Scientist: The target is a RelE/ParE family toxin from a type II toxin-antitoxin system in Thiotrichales: MKVYLLPDFAKWAKKEKVTYKDLSKTADEVVNGLHDGDLGAGCYKKRIAIKGKGKRSGARTIVSYKIDNFVIYIYAYAKNDKSNLTPSEQTALKMYSKEVLMKLTAKDIEKLLSNDELIEVVL

The starting design is a 64-residue minibinder: MLLTRKRYRIAAARKHMRFGVREFRAGELSRDFFDNFYGSAARNLKAAKNEPDNDPELVEFDDQ

The predicted pose of the binder on its target:
Amino acid sequence: MKVYLLPDFAKWAKKEKVTYKDLSKTADEVVNGLHDGDLGAGCYKKRIAIKGKGKRSGARTIVSYKIDNFVIYIYAYAKNDKSNLTPSEQTALKMYSKEVLMKLTAKDIEKLLSNDELIEVVL
Amino acid sequence: MLLTRKRYRIAAARKHMRFGVREFRAGELSRDFFDNFYGSAARNLKAAKNEPDNDPELVEFDDQ
């Protein structure tokens, strides 16, 4: 199973100081059925802890998970910035997961990685 | 409609972008979501246009 980031998610993760170790652990939890909501179309909500001294701070991530293939982080938001995804936002994430991400072959992924249009999480 | 893999990826990306622009203009997407999620979708369309159209497999596309 491979873990990937969309470029805009990678930018967010760098800004929020979310490490590859954090992302890998969270992806493993999703693979094992631990998540905060099944949106459909392979999309899952999952909180990721951003360590702060003395208090857990949290962000919400959205991933696309394809069994025996990948977890791709597609979007994130902080609780303070956004309480929930709108119905249209959920539809957008699911359309992209079903019609774009789930259709990617290994060859497609290799090309996206080579062009920095997808980023692999490696520890 | 049946499309080659390259044409499918272009069509899917365009459908996705049309939805995003429409919903954003209607106030149904936050600016953060539009800027940070649909930026990646635009890059995916660009990547798909640059790929060779040499895979014989046909993929069904639901154009709405």
């Amino acid at each position: 199973m491979k873990v990937y980031l969309l470029p805009d998610f990678a930018k967010w993760a760098k800004k929020e100081k979310v490490t590859y170790k954090d992302l890998s652990k969270t992806a493993d939890e999703v693979v094992n059925g631990l998540h905060d909501g099944d949106l459909g179309a392979g999309c899952y909500k999952k909180r990721i802890a951003i360590k702060g001294k003395g208090k857990r701070s949290g962000a919400r991530t959205i991933v696309s998970y394809k069994i025996d293939n990948f977890v791709i982080y597609i979007y994130a938001y902080a609780k303070n910035d956004k309480s929930n995804l709108t119905p249209s936002e959920q539809t957008a994430l699911k359309m992209y997961s079903k019609e774009v991400l789930m259709k990617l072959t290994a060859k497609d992924i290799e090309k996206l990685l080579s062009n920095d249009e997808l980023i692999e999480v490696v520890l | 409609m049946l499309l080659t893999r390259k044409r499918y990826r272009i069509a899917a990306a365009r459908k996705h972008m049309r939805f995003g622009v429409r919903e954003f203009r209607a106030g149904e997407l936050s600016r953060d979501f539009f800027d940070n999620f649909y930026g990646s979708a635009a890059r995916n369309l660009k990547a798909a246009k640059n790929e060779p159209d040499n895979d014989p497999e046909l993929v069904e596309f639901d154009d709405q």

Where does it sit?

Colleague: Its first two helices and their connecting loop lie mainly along the target's helical stretch from Ser88 to Lys103, also reaching Asp8, Tyr75 and Asp108. Structures and outcomes alike are computed, with no experiment behind them. Each mutant is compared with the incumbent, the best design so far.

Scientist: What does R9G do? Arg9, in helix 1, forms a salt bridge with the target's Asp108.

Colleague: Predicted affinity falls. Glycine makes no steady contact, the pose shifts, and the binder's Arg5 and Tyr8 lose hydrogen bonds. The bridge probably anchors this end, and glycine may also loosen the helix.

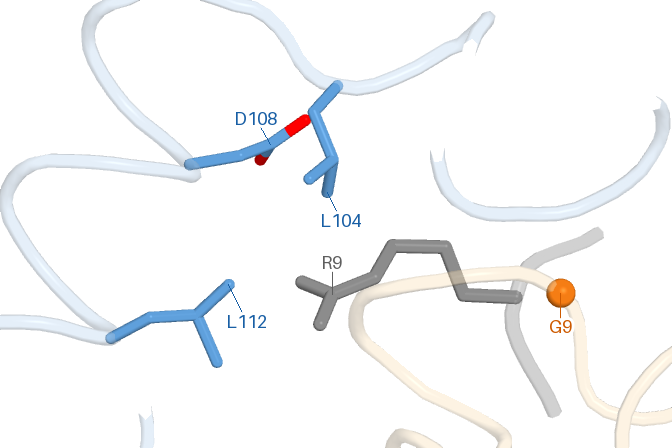
R9G, with the old side chain gray, the new orange, and the target's Leu104, Asp108 and Leu112 blue. In every panel, a dashed line is a polar contact in that particular model; only those that persist from model to model count as bonds in the text.

Scientist: And the loop substitutions E28G and E51R? Glu28's backbone hydrogen-bonds to the target's Thr86, while Glu51 touches its Lys111, near Asp108.

Colleague: Predicted affinity falls sharply. Gly28 keeps the backbone bond, but Arg51 puts positive charge beside Lys111. Repulsion or a floppier loop could be responsible.

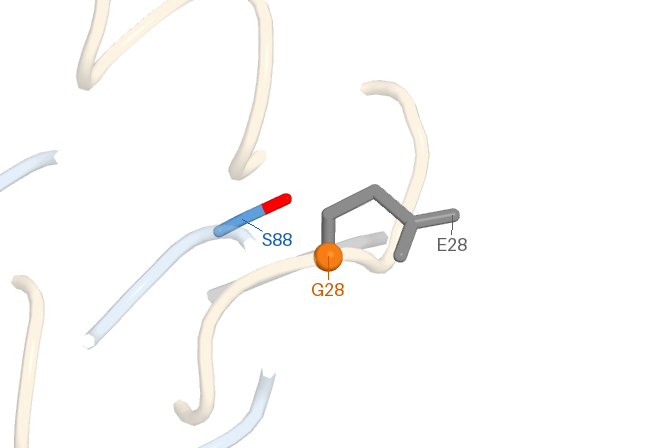
E28G beside the target's Ser88.

Scientist: What about F19Y? Phe19, in helix 1, rests against the target's Thr91, Ala92 and Met95.

Colleague: Predicted affinity holds steady. Tyrosine keeps that packing and hydrogen-bonds to the target's Ser88 backbone, so the shared ring seems to be what counts.

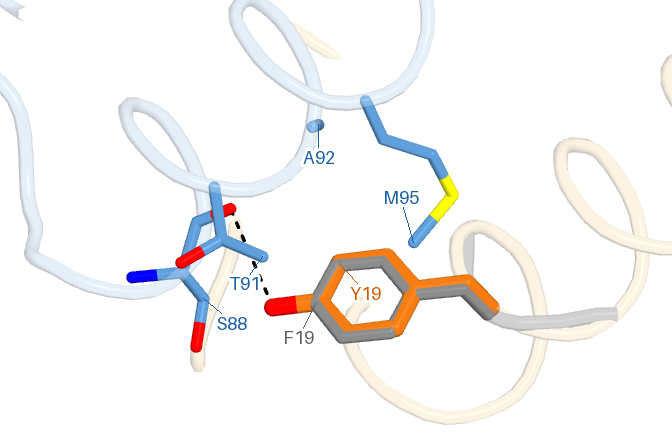
F19Y with the target's Ser88, Thr91, Ala92 and Met95.

Scientist: A12V? Ala12, also in helix 1, only grazes the target's Glu99 and Val100.

Colleague: Predicted affinity rises, making this mutant the incumbent. Valine packs against Glu99, and the binder's His16 trades its contact with the target's Ala92 for Met95 and a hydrogen bond to Glu99. The extra bulk probably fills a gap.

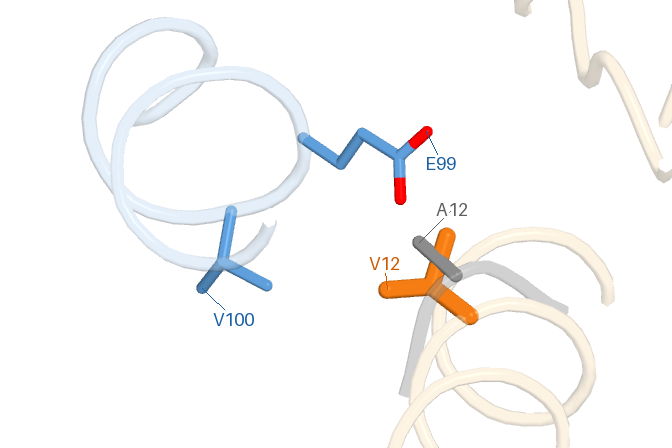
A12V near the target's Glu99 and Val100.

Scientist: S30P with F33I? Ser30, in the loop, hydrogen-bonds to the target's Lys82 and Glu89. Phe33, in helix 2, contacts its Tyr75, Glu89, Ala92 and Leu93.

Colleague: There is a large fall in predicted affinity, and no reliable pose emerges. Proline lacks serine's hydroxyl and backbone NH, and branched isoleucine may fit poorly. Either could be the cause.

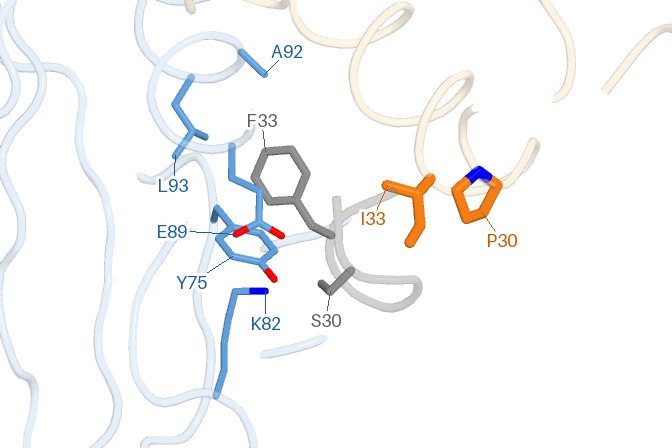
S30P and F33I overlaid on the incumbent's pose, with the target's Tyr75, Lys82, Glu89, Ala92 and Leu93.

Scientist: E23T with N36R? Glu23, in helix 1, hydrogen-bonds to the target's Ser88, and Asn36, in helix 2, brushes its Asp8 and Tyr75.

Colleague: Predicted affinity falls steeply, and the binder cannot be placed with confidence. Arginine might crowd the interface, or threonine weaken the helix, but their effects aren't separated.

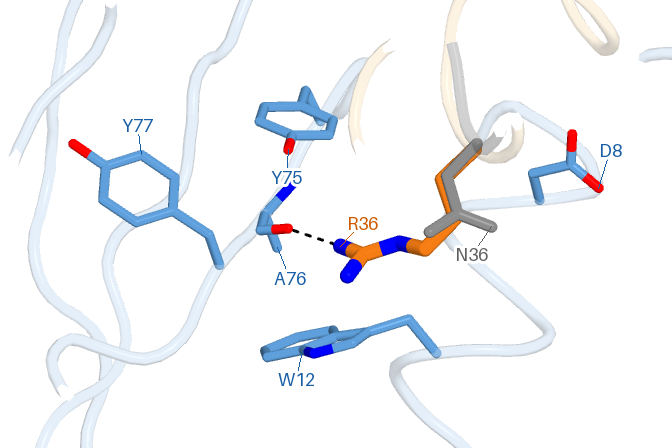
N36R among the target's Asp8, Trp12, Tyr75, Ala76 and Tyr77.

Scientist: Y8I with F33Y? Tyr8, in helix 1, touches the target's Lys103 and hydrogen-bonds to its Glu99 backbone. Phe33 still sits between its Tyr75 and Leu93.

Colleague: Predicted affinity hardly moves. Ile8 makes no lasting contact, while Tyr33 keeps the packing and adds hydrogen bonds to the target's backbone at Glu89 and Leu93. A gain may be offsetting a loss.

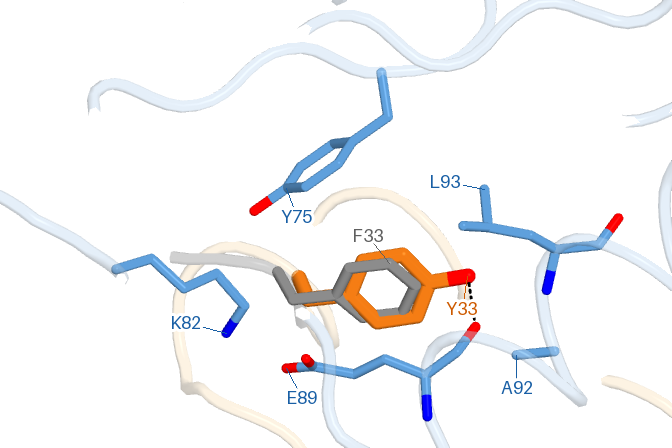
F33Y with the target's Tyr75, Lys82, Glu89, Ala92 and Leu93.

Scientist: How does F19Y fare with Val12 present? Phe19 now touches the target's Ser88 as well as Thr91, Ala92 and Met95.

Colleague: Again, predicted affinity stays level. Tyrosine swaps packing against Ser88 for a bond to its backbone, apparently an even exchange.

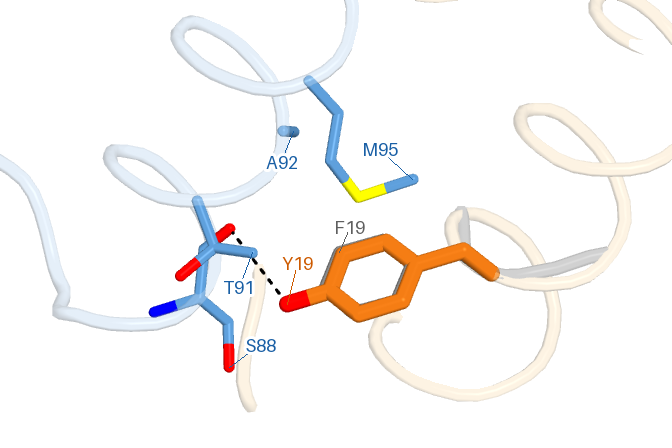
F19Y beside the target's Ser88, Thr91, Ala92 and Met95.

Scientist: And E51D? In the incumbent, Glu51 forms a salt bridge with the target's Lys111.

Colleague: Predicted affinity is about the same. Aspartate keeps the bridge, suggesting that charge matters more than length here.

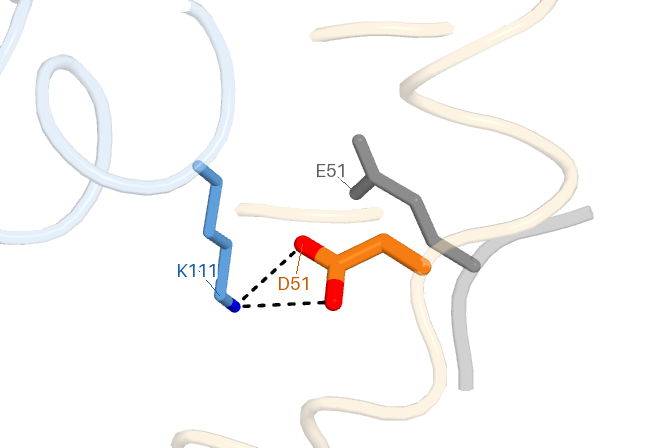
E51D with the target's Lys111.

Scientist: D35Y? Asp35, in helix 2, scarcely reaches the target's Asp8.

Colleague: It leaves predicted affinity essentially unchanged. Tyrosine finds no stable partner, so this position probably lies outside the interface.

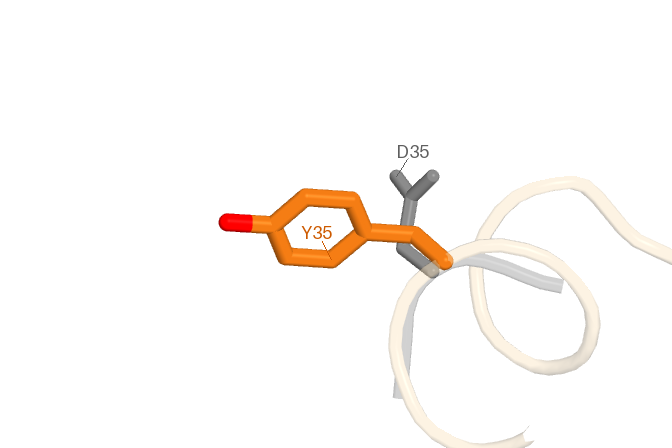
D35Y, with no target residue near enough to draw.

Scientist: What about E23I with F33M? Glu23 bonds to the target's Ser88, and Phe33 lies against its Tyr75, Glu89, Ala92 and Leu93.

Colleague: Predicted affinity rises sharply, and this becomes the incumbent. Ile23 packs against Ser88, which now hydrogen-bonds to the binder's Glu28. Met33 keeps the ring's contacts except Ala92. Flexible methionine may fit better, though this pair alone cannot assign credit.

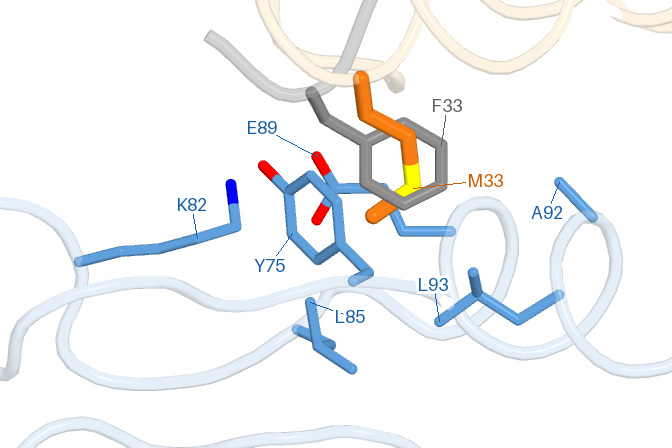
F33M among the target's Tyr75, Lys82, Leu85, Glu89, Ala92 and Leu93.

Scientist: Then the reversal, M33F? Met33 touches the target's Tyr75, Glu89 and Leu93.

Colleague: Predicted affinity falls a long way, so methionine matters in this background. The ring regains Ala92, but the pose shifts and the binder's Arg9 and Lys15 lose their salt bridges. A rigid ring may keep helix 1 from seating well.

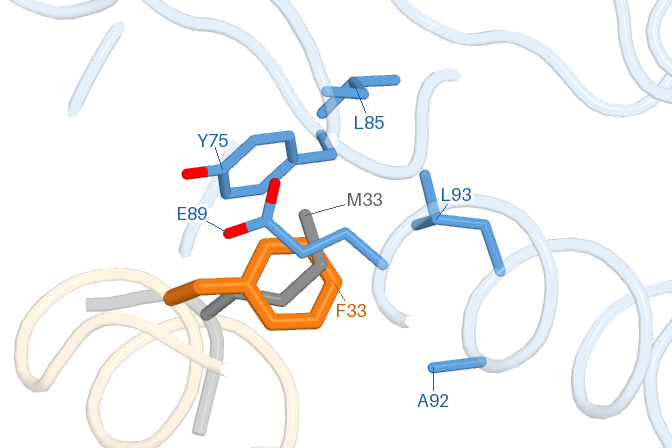
M33F with the target's Tyr75, Leu85, Glu89, Ala92 and Leu93.

Scientist: S40A? Ser40, in helix 2, now leans on the target's Tyr96.

Colleague: No real change in predicted affinity follows. Alanine makes the same contact, so the hydroxyl looks dispensable.

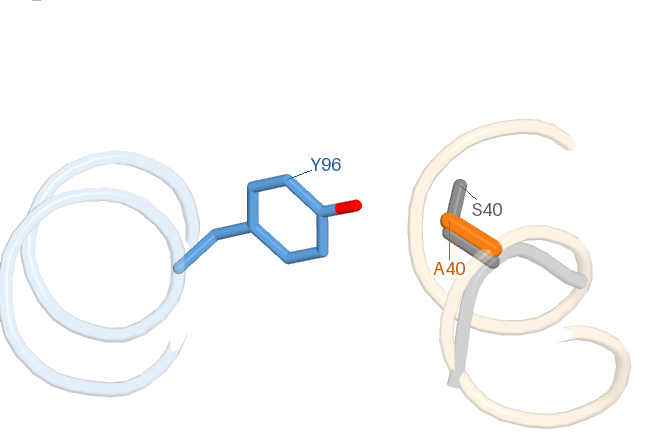
S40A beside the target's Tyr96.

Scientist: K15R with H16M, in helix 1? Lys15 forms a salt bridge with the target's Glu99, and His16 hydrogen-bonds to it. Both touch its Met95, and His16 also its Tyr96.

Colleague: Predicted affinity falls heavily. Arg15 has no steady contact, and Met16 keeps the packing but not the hydrogen bond. Losing these polar links to Glu99 is the likely cost.

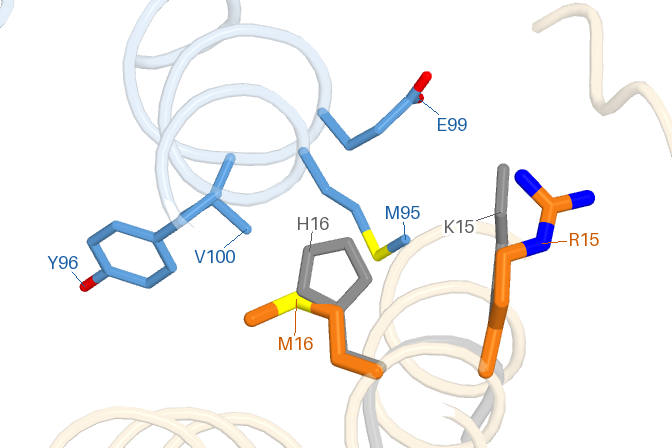
K15R and H16M with the target's Met95, Tyr96, Glu99 and Val100.

Scientist: R5W? Arg5, early in helix 1, now only skims the target's Lys103 and Thr105.

Colleague: The fall in predicted affinity is large. Tryptophan settles against nothing on the target, and the pose shifts. Arginine's faint contacts don't explain so big an effect.

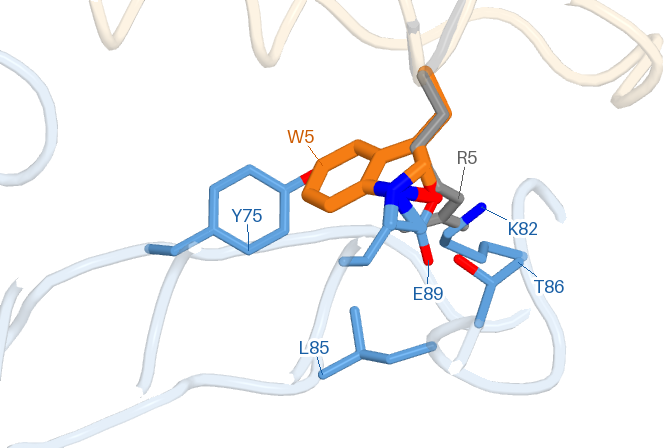
R5W, with the old binder laid onto the new pose, and the target's Tyr75, Lys82, Leu85, Thr86 and Glu89.

Scientist: Y8L? Tyr8 still meets the target's Lys103 and Glu99 backbone.

Colleague: Predicted affinity falls markedly. Leucine, shorter and without a hydroxyl, holds neither contact. Ile8 lost them too, but Tyr33 may have compensated in that mutant.

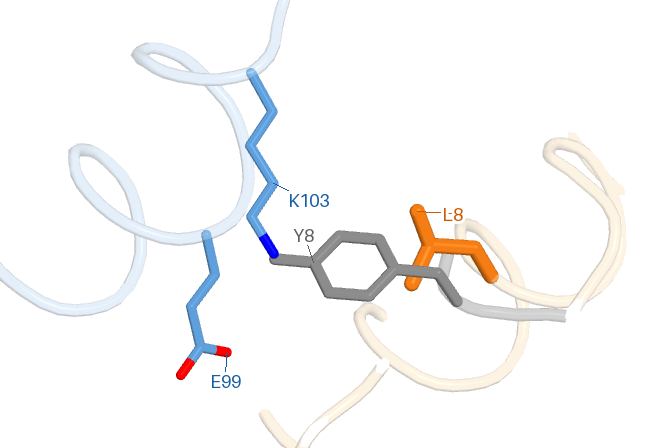
Y8L near the target's Glu99 and Lys103.

Scientist: M33Q, at the position between the target's Tyr75, Glu89 and Leu93?

Colleague: Predicted affinity falls substantially, leaving no trustworthy pose. Glutamine is about methionine's size, so its polar amide probably suits this largely hydrophobic spot poorly.

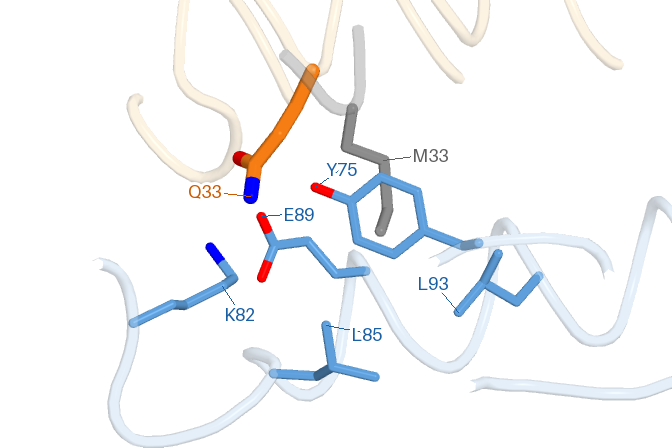
M33Q overlaid on the incumbent's pose, with the target's Tyr75, Lys82, Leu85, Glu89 and Leu93.

Scientist: And K15R with I23E? Lys15 contacts the target's Met95 and Glu99, and Ile23 its Ser88.

Colleague: Predicted affinity stays about where it was. Arg15 keeps the salt bridge, and Glu23 hydrogen-bonds to Ser88 again. Unless the effects cancel, this points to Met33 for the earlier paired gain and H16M for the loss alongside K15R.

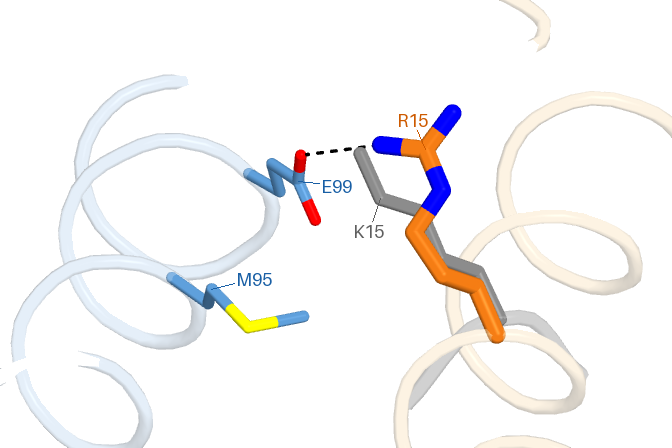
K15R with the target's Met95 and Glu99.

Scientist: Which design is best overall?

Colleague: The one carrying A12V, E23I and F33M, with a confidently modelled interface and predicted affinity far above the starting design's: MLLTRKRYRIAVARKHMRFGVRIFRAGELSRDMFDNFYGSAARNLKAAKNEPDNDPELVEFDDQ

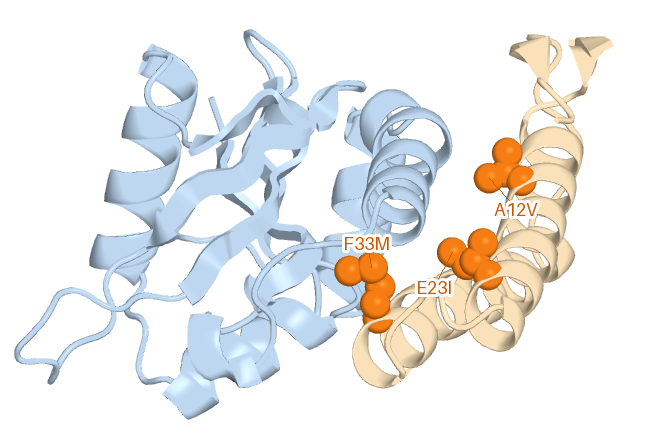
The final complex, with the target pale blue, the binder pale orange, and side chains that differ from the start as orange spheres.

Scientist: So what does this target want from a binder?

Colleague: The predictions favor a flexible, hydrophobic methionine at binder position 33, against the target's Tyr75, Glu89 and Leu93, and an aromatic ring at 19, over its Thr91, Ala92 and Met95. Around the target's Glu99, they favor tyrosine at 8, valine at 12, a positive charge at 15 and probably histidine at 16. Arg9 is best kept opposite the target's Asp108. Position 23 appears to accept isoleucine or glutamate, 51 either acid, and 40 serine or alanine.

They disfavor glycine at 9, leucine at 8, tryptophan at 5, and glutamine or a return to phenylalanine at 33. Proline at 30, isoleucine at 33, threonine at 23, glycine at 28 and arginine at 36 or 51 are suspect, but appear only in pairs.